The target was COX assembly mitochondrial protein from Saccharomyces cerevisiae. The site considered here lay mostly on its helices and took in a short loop, with hydrophobic side chains interspersed among polar and charged ones.

Target sequence: MEQNKDPQMISKHNSRLPIWVLSPREEQQARKNLKTETYKKCANFVQAMADCAKANGMKVFPTCDKQRDEMKSCLLFYQTDEKYLDGERDKIVLEKINKLEKLCQKQSSTK

Starting design, a 78-residue minibinder: NEEKIIEAIDKMSELLDILEEFDDGLDEVEESVMEFFEKFAEELEEEAKKGSRRVRRRVRRIIRRIRRFIRRIRRQMQ

The two are predicted to dock like this:
């Protein structure tokens, strides 16, 4: 119960995964981060769709079909290309490493 | 007339399906996007008043979905 908050850098030898392997919760965070980055990368297409929709009102859905399709393709591309999810995973691993390095520095200082 | 309303609902549902997959990560959405959704909901509600009970039920459902989406995005932007 209390073992999981111990600041030890080193995984337990008997069953713990290496620190650079993501837990299921960390995998979920990586996917959430990817959604945020995907929206930022596709912001120009989202804005183009919004501008077209504002100009056309209820007629948006044949008039702006091109903008809709382009927005959809952009969003789908970043969600399905493995490289982008792997990038978000890498960010989480680096964060974990940095936090553990800081904890080890504090423990050394205490001595 | 009802055919056009149903088509508009279906296409709005497709648009919302796309955007709602990413709403967890939305930090900033331009106000013009929110204004579009609000105006679409108002116009659709007005068009549906003469429609059948089935059409009015579908319209209320999509309007509720649109309002929920707008409120969530505005909360995140505050």

Nothing was measured experimentally, so every structure and binding effect here is a computational prediction. Each variant was made from the best design so far, called the parent sequence, and compared with it.

The first variant, Val33Tyr/Glu43Met, changed two residues in the binder's second helix. Neither had assignable contacts, because the starting design could not be placed reliably on the target. The binder bearing both mutations was predicted to engage the target more tightly and became the parent sequence. Its Tyr33 lay against target Val46, Met49 and Ala50 and hydrogen-bonded to the Val46 backbone, while its Met43 met target Met58. Both plausibly covered hydrophobic surface, though their contributions could not be separated.

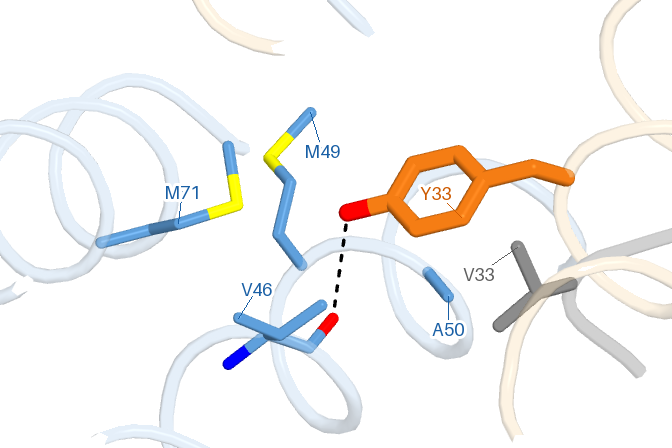
Val33Tyr, with the old side chain in gray, the new one in orange, and target Val46, Met49, Ala50 and Met71 in blue. These views use one predicted model apiece and draw its polar contacts as dashes; the description keeps to bonds found in a majority of the models.

Phe22Trp altered a binder loop residue that touched target Tyr39, Leu75 and Gln79 and made a backbone hydrogen bond to Tyr39. Tighter binding was computed, and the mutation was carried forward. Trp22 kept Leu75 and Gln79 and exchanged Tyr39 for target Lys35 and Thr38, while binder Glu21 gained a backbone hydrogen bond to Lys35. The larger ring probably spanned this patch better.

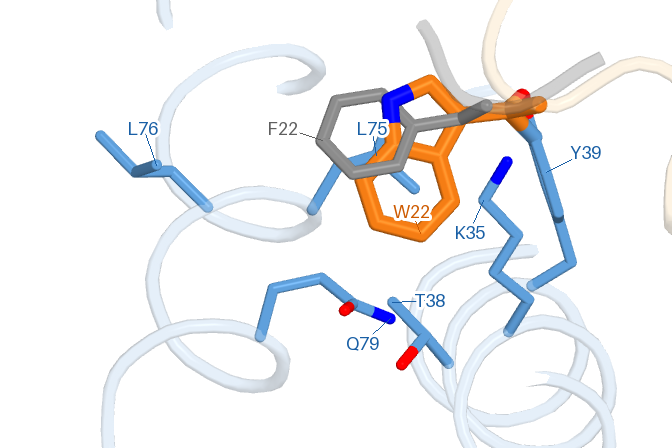
Phe22Trp among target Lys35, Thr38, Tyr39, Leu75 and Gln79.

Glu21Trp, at the end of the binder's first helix, replaced the residue making that bond to target Lys35. It appeared to impair predicted binding severely. The binder could no longer be placed with confidence, so no contacts explained the loss.

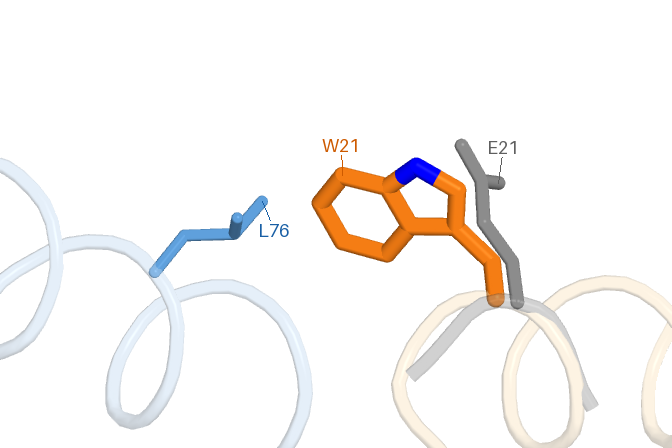
Glu21Trp near target Leu76, with the old binder overlaid on the new pose.

Leu15Tyr changed a first-helix residue resting against target Met49 and Phe61. Carrying it, the binder was predicted to bind worse than the parent sequence. Tyr15 kept both partners and added target Met71, but binder Lys11 lost its salt bridge to target Asp65, and binder Met12 left Phe61. The bulkier ring may have shifted its neighbors.

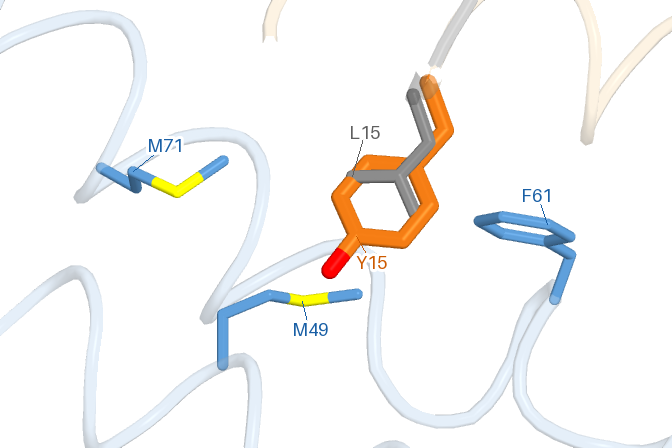
Leu15Tyr beside target Met49, Phe61 and Met71.

Lys11Met/Glu21Asn removed two charges from the first helix. Binder Lys11 had touched target Phe61 and paired with Asp65, close to the like charge of Arg68, while Glu21 had its backbone bond to target Lys35. In the model, this variant engaged the target less tightly than the parent sequence. Met11 still touched Phe61 and Asn21 preserved the backbone bond, leaving the missing salt bridge a plausible cause, although neither mutation was tested alone.

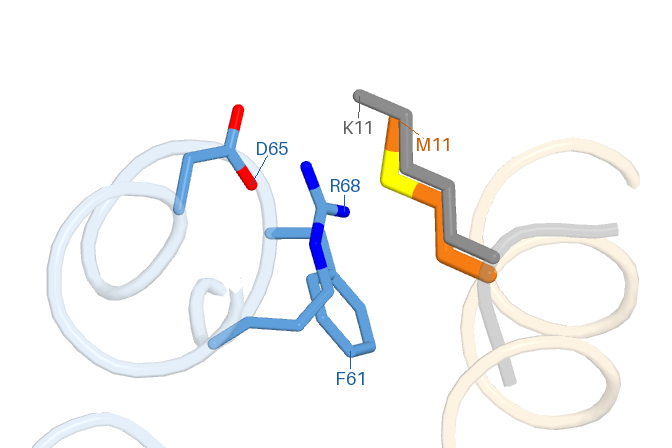
Lys11Met with target Phe61, Asp65 and Arg68.

Val29His replaced a second-helix residue that leaned on target Gln47. The calculation gave weaker binding. His29 hydrogen-bonded to target Tyr39 and Gln47 and touched Val46, but binder Tyr33 lost its contact with target Met49 and its bond to the Ala50 backbone. The new hydrogen bonds seemingly did not repay the disturbance one helical turn away.

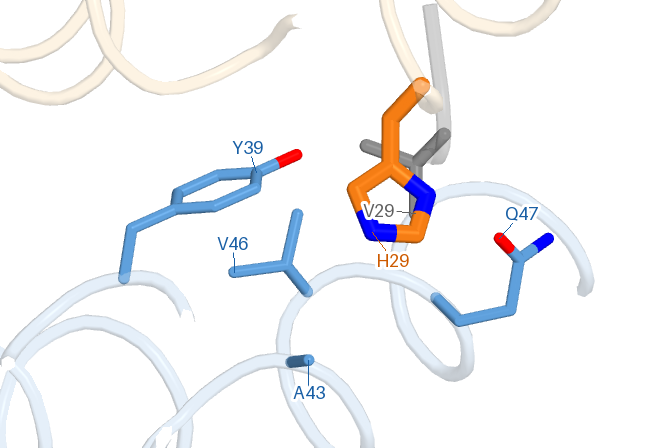
Val29His facing target Tyr39, Ala43, Val46 and Gln47.

Trp22Tyr/Tyr33Phe exchanged two aromatic residues. Binder Trp22 had contacted target Lys35, Thr38, Leu75 and Gln79, and Tyr33 had covered target Val46, Met49 and Ala50, bonding to the backbones of Val46 and Ala50. The pair appeared to impair modelled binding. Tyr22 kept the same partners and added hydrogen bonds to Gln79 and the Leu75 backbone, whereas Phe33 lost its bonds and touched only target Ala50 and Ala53. The missing hydroxyl at 33, the smaller ring at 22, or both could have been responsible.

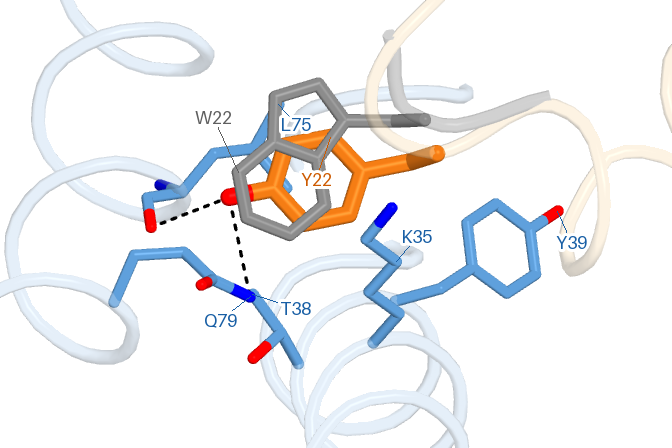
Trp22Tyr among target Lys35, Thr38, Tyr39, Leu75 and Gln79.

Lys11Ala/Leu19Val shortened two first-helix side chains, the lysine contacting target Phe61 and Asp65 and a leucine contacting target Met71. With these mutations, the binder was expected to bind worse than the parent sequence. Ala11 still reached Phe61 but could form no salt bridge, and Val19 had no consistent partner. Either loss might have mattered, and new salt bridges elsewhere did not compensate.

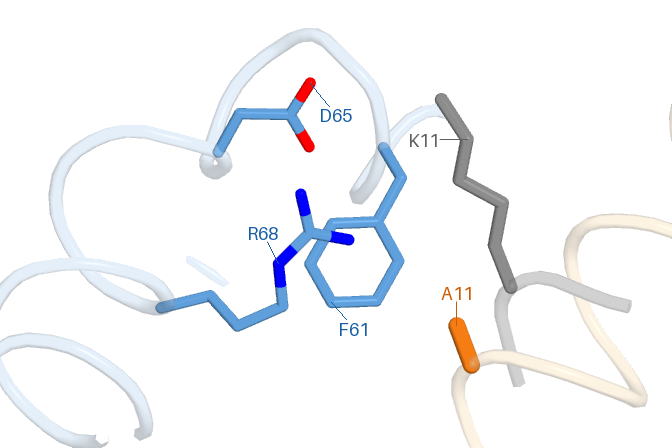
Lys11Ala with target Phe61, Asp65 and Arg68.

Lys11Phe changed only that lysine, with its Phe61 contact and Asp65 salt bridge. The binder bearing it was predicted to engage the target far less tightly than the parent sequence, and no reliable bound arrangement emerged. Together with the methionine and alanine variants, this suggested that a hydrophobic side chain could not replace the charge pairing.

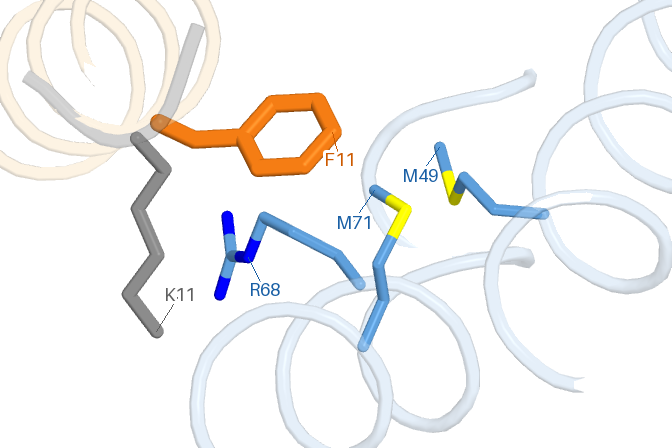
Lys11Phe near target Met49, Arg68 and Met71, with the old binder overlaid on the new pose.

Tyr33Glu replaced the ring that covered target Val46, Met49 and Ala50 and bonded to the backbone there. Much weaker binding was computed, and the binder's placement became uncertain. A charged carboxylate was probably a poor match for this nonpolar patch, since burying it means giving up favorable interactions with water.

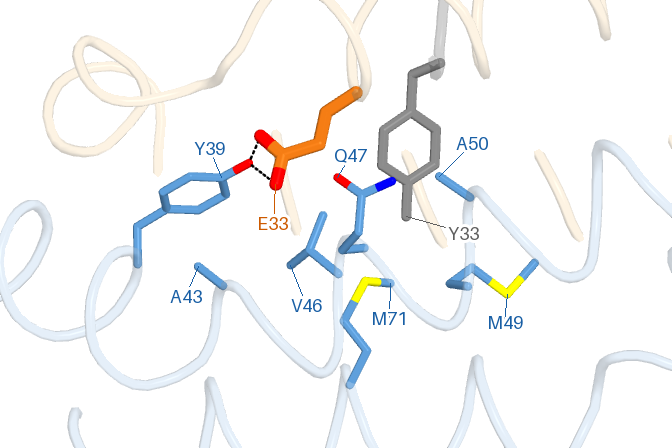
Tyr33Glu with target residues including Val46, Met49 and Ala50.

Leu44Ser changed a second-helix residue that only grazed target Met58. It appeared to improve predicted binding and joined the parent sequence. Ser44 likewise hardly reached Met58. Farther away, binder Lys11 settled against target Asp65 and Arg68 and binder Glu14 gained a salt bridge to target Lys72, while some other packing was lost. The local contacts did not explain the gain.

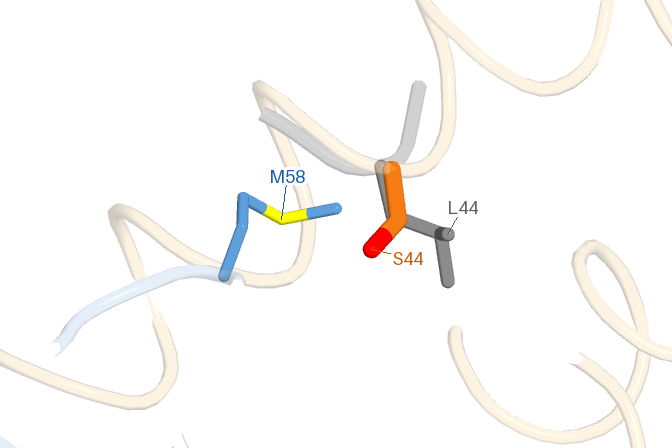
Leu44Ser near target Met58.

Gly25His added a side chain at a binder loop position with no lasting target contact. Carrying it, the binder was modelled as binding worse than the parent sequence. His25 touched target Lys35 and Tyr39 and made a backbone hydrogen bond to Tyr39, but binder Glu14 lost its salt bridge to target Arg68, and Lys11 its packing against Asp65 and Arg68. The loop may have needed glycine's flexibility to seat the first helix.

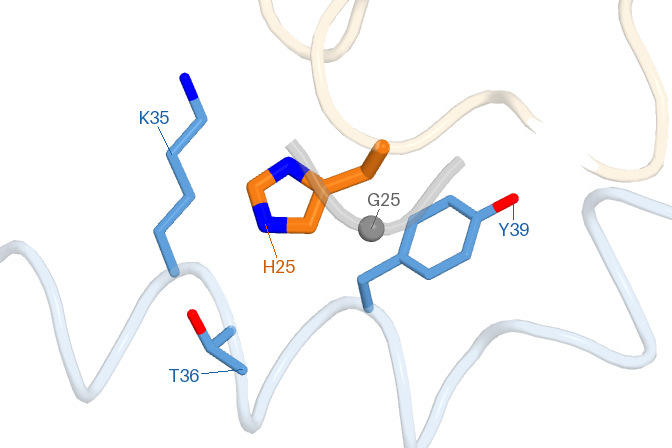
Gly25His beside target Lys35, Thr36 and Tyr39.

Ser32Lys/Glu42Ala altered the second helix, where Ser32 hydrogen-bonded to target Gln47 and Glu42 had no regular target partner. This variant was predicted to engage the target much less tightly than the parent sequence. Lys32 merely brushed target Gln47 and Asp51, and Ala42 stayed out of steady contact. The lost hydrogen bond was one likely factor, but an indirect effect of Glu42Ala remained possible.

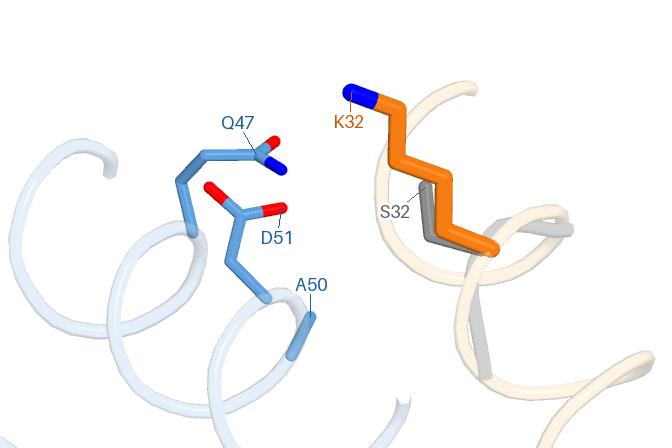
Ser32Lys with target Gln47, Ala50 and Asp51.

Ala8Met/Ile18Phe enlarged two first-helix residues: Ala8 scarcely reached target Phe61, and Ile18 sat against target Met71 and Leu75. Computed binding was far weaker. Met8 now rested on Phe61, while Phe18 left Met71 and lay against target Lys72, Leu75 and Leu76. Binder Met12 lost Phe61, and Lys11 lost its packing against target Asp65. Added bulk at either position may have displaced the helix.

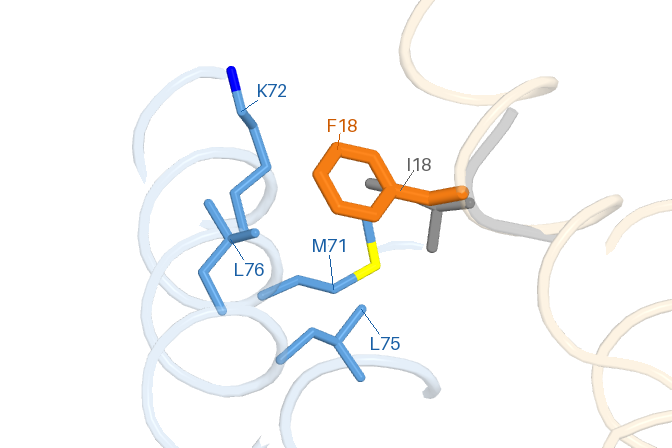
Ile18Phe among target Met71, Lys72, Leu75 and Leu76.

The best design overall carried Phe22Trp/Val33Tyr/Glu43Met/Leu44Ser. It was predicted to bind far better than the starting design, although its interface was modelled with only moderate confidence.

Final sequence: NEEKIIEAIDKMSELLDILEEWDDGLDEVEESYMEFFEKFAEMSEEEAKKGSRRVRRRVRRIIRRIRRFIRRIRRQMQ

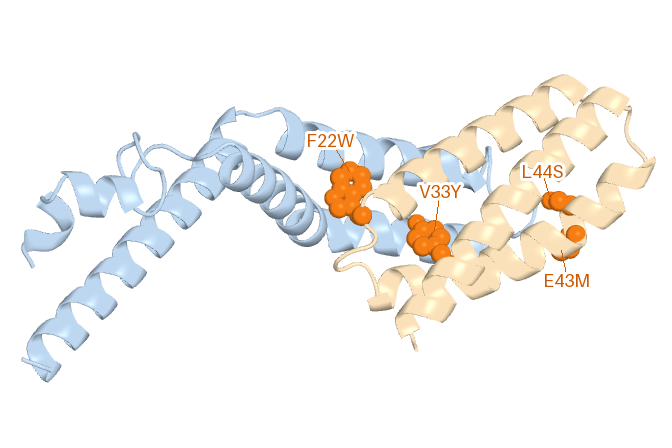
The whole final complex, with the target in pale blue, the binder in pale orange and the side chains that differ from the start as orange spheres.

For this target, the predictions favored a binder with two aromatic anchors. Tyrosine at 33 covered target Met49 and Ala50 while bonding to the backbone of Val46 and Ala50, and tryptophan at 22 finished against target Lys35, Tyr39 and Leu75. Hydrophobic residues supported them: binder Phe36, Phe40 and Met43 around the target loop bearing Met58, Met12 on target Phe61, Leu15 on target Met49, Ile18 on target Met71 and Leu75, and Leu26 and Val29 on target Tyr39. The favored polar residues were lysine at 11 for target Asp65, glutamate at 14 for target Arg68 and Lys72, and serine at 32 for target Gln47, with serine also preferred to leucine at 44.

The predictions disfavored a negative charge at 33, hydrophobic replacements at 11, and the larger rings tried at 15, 21, 25 and 29. Extra bulk at 8 and 18 and lysine at 32 were also suspect, though seen only in paired mutations. Added contacts generally did not improve predicted binding when they unsettled those already in place.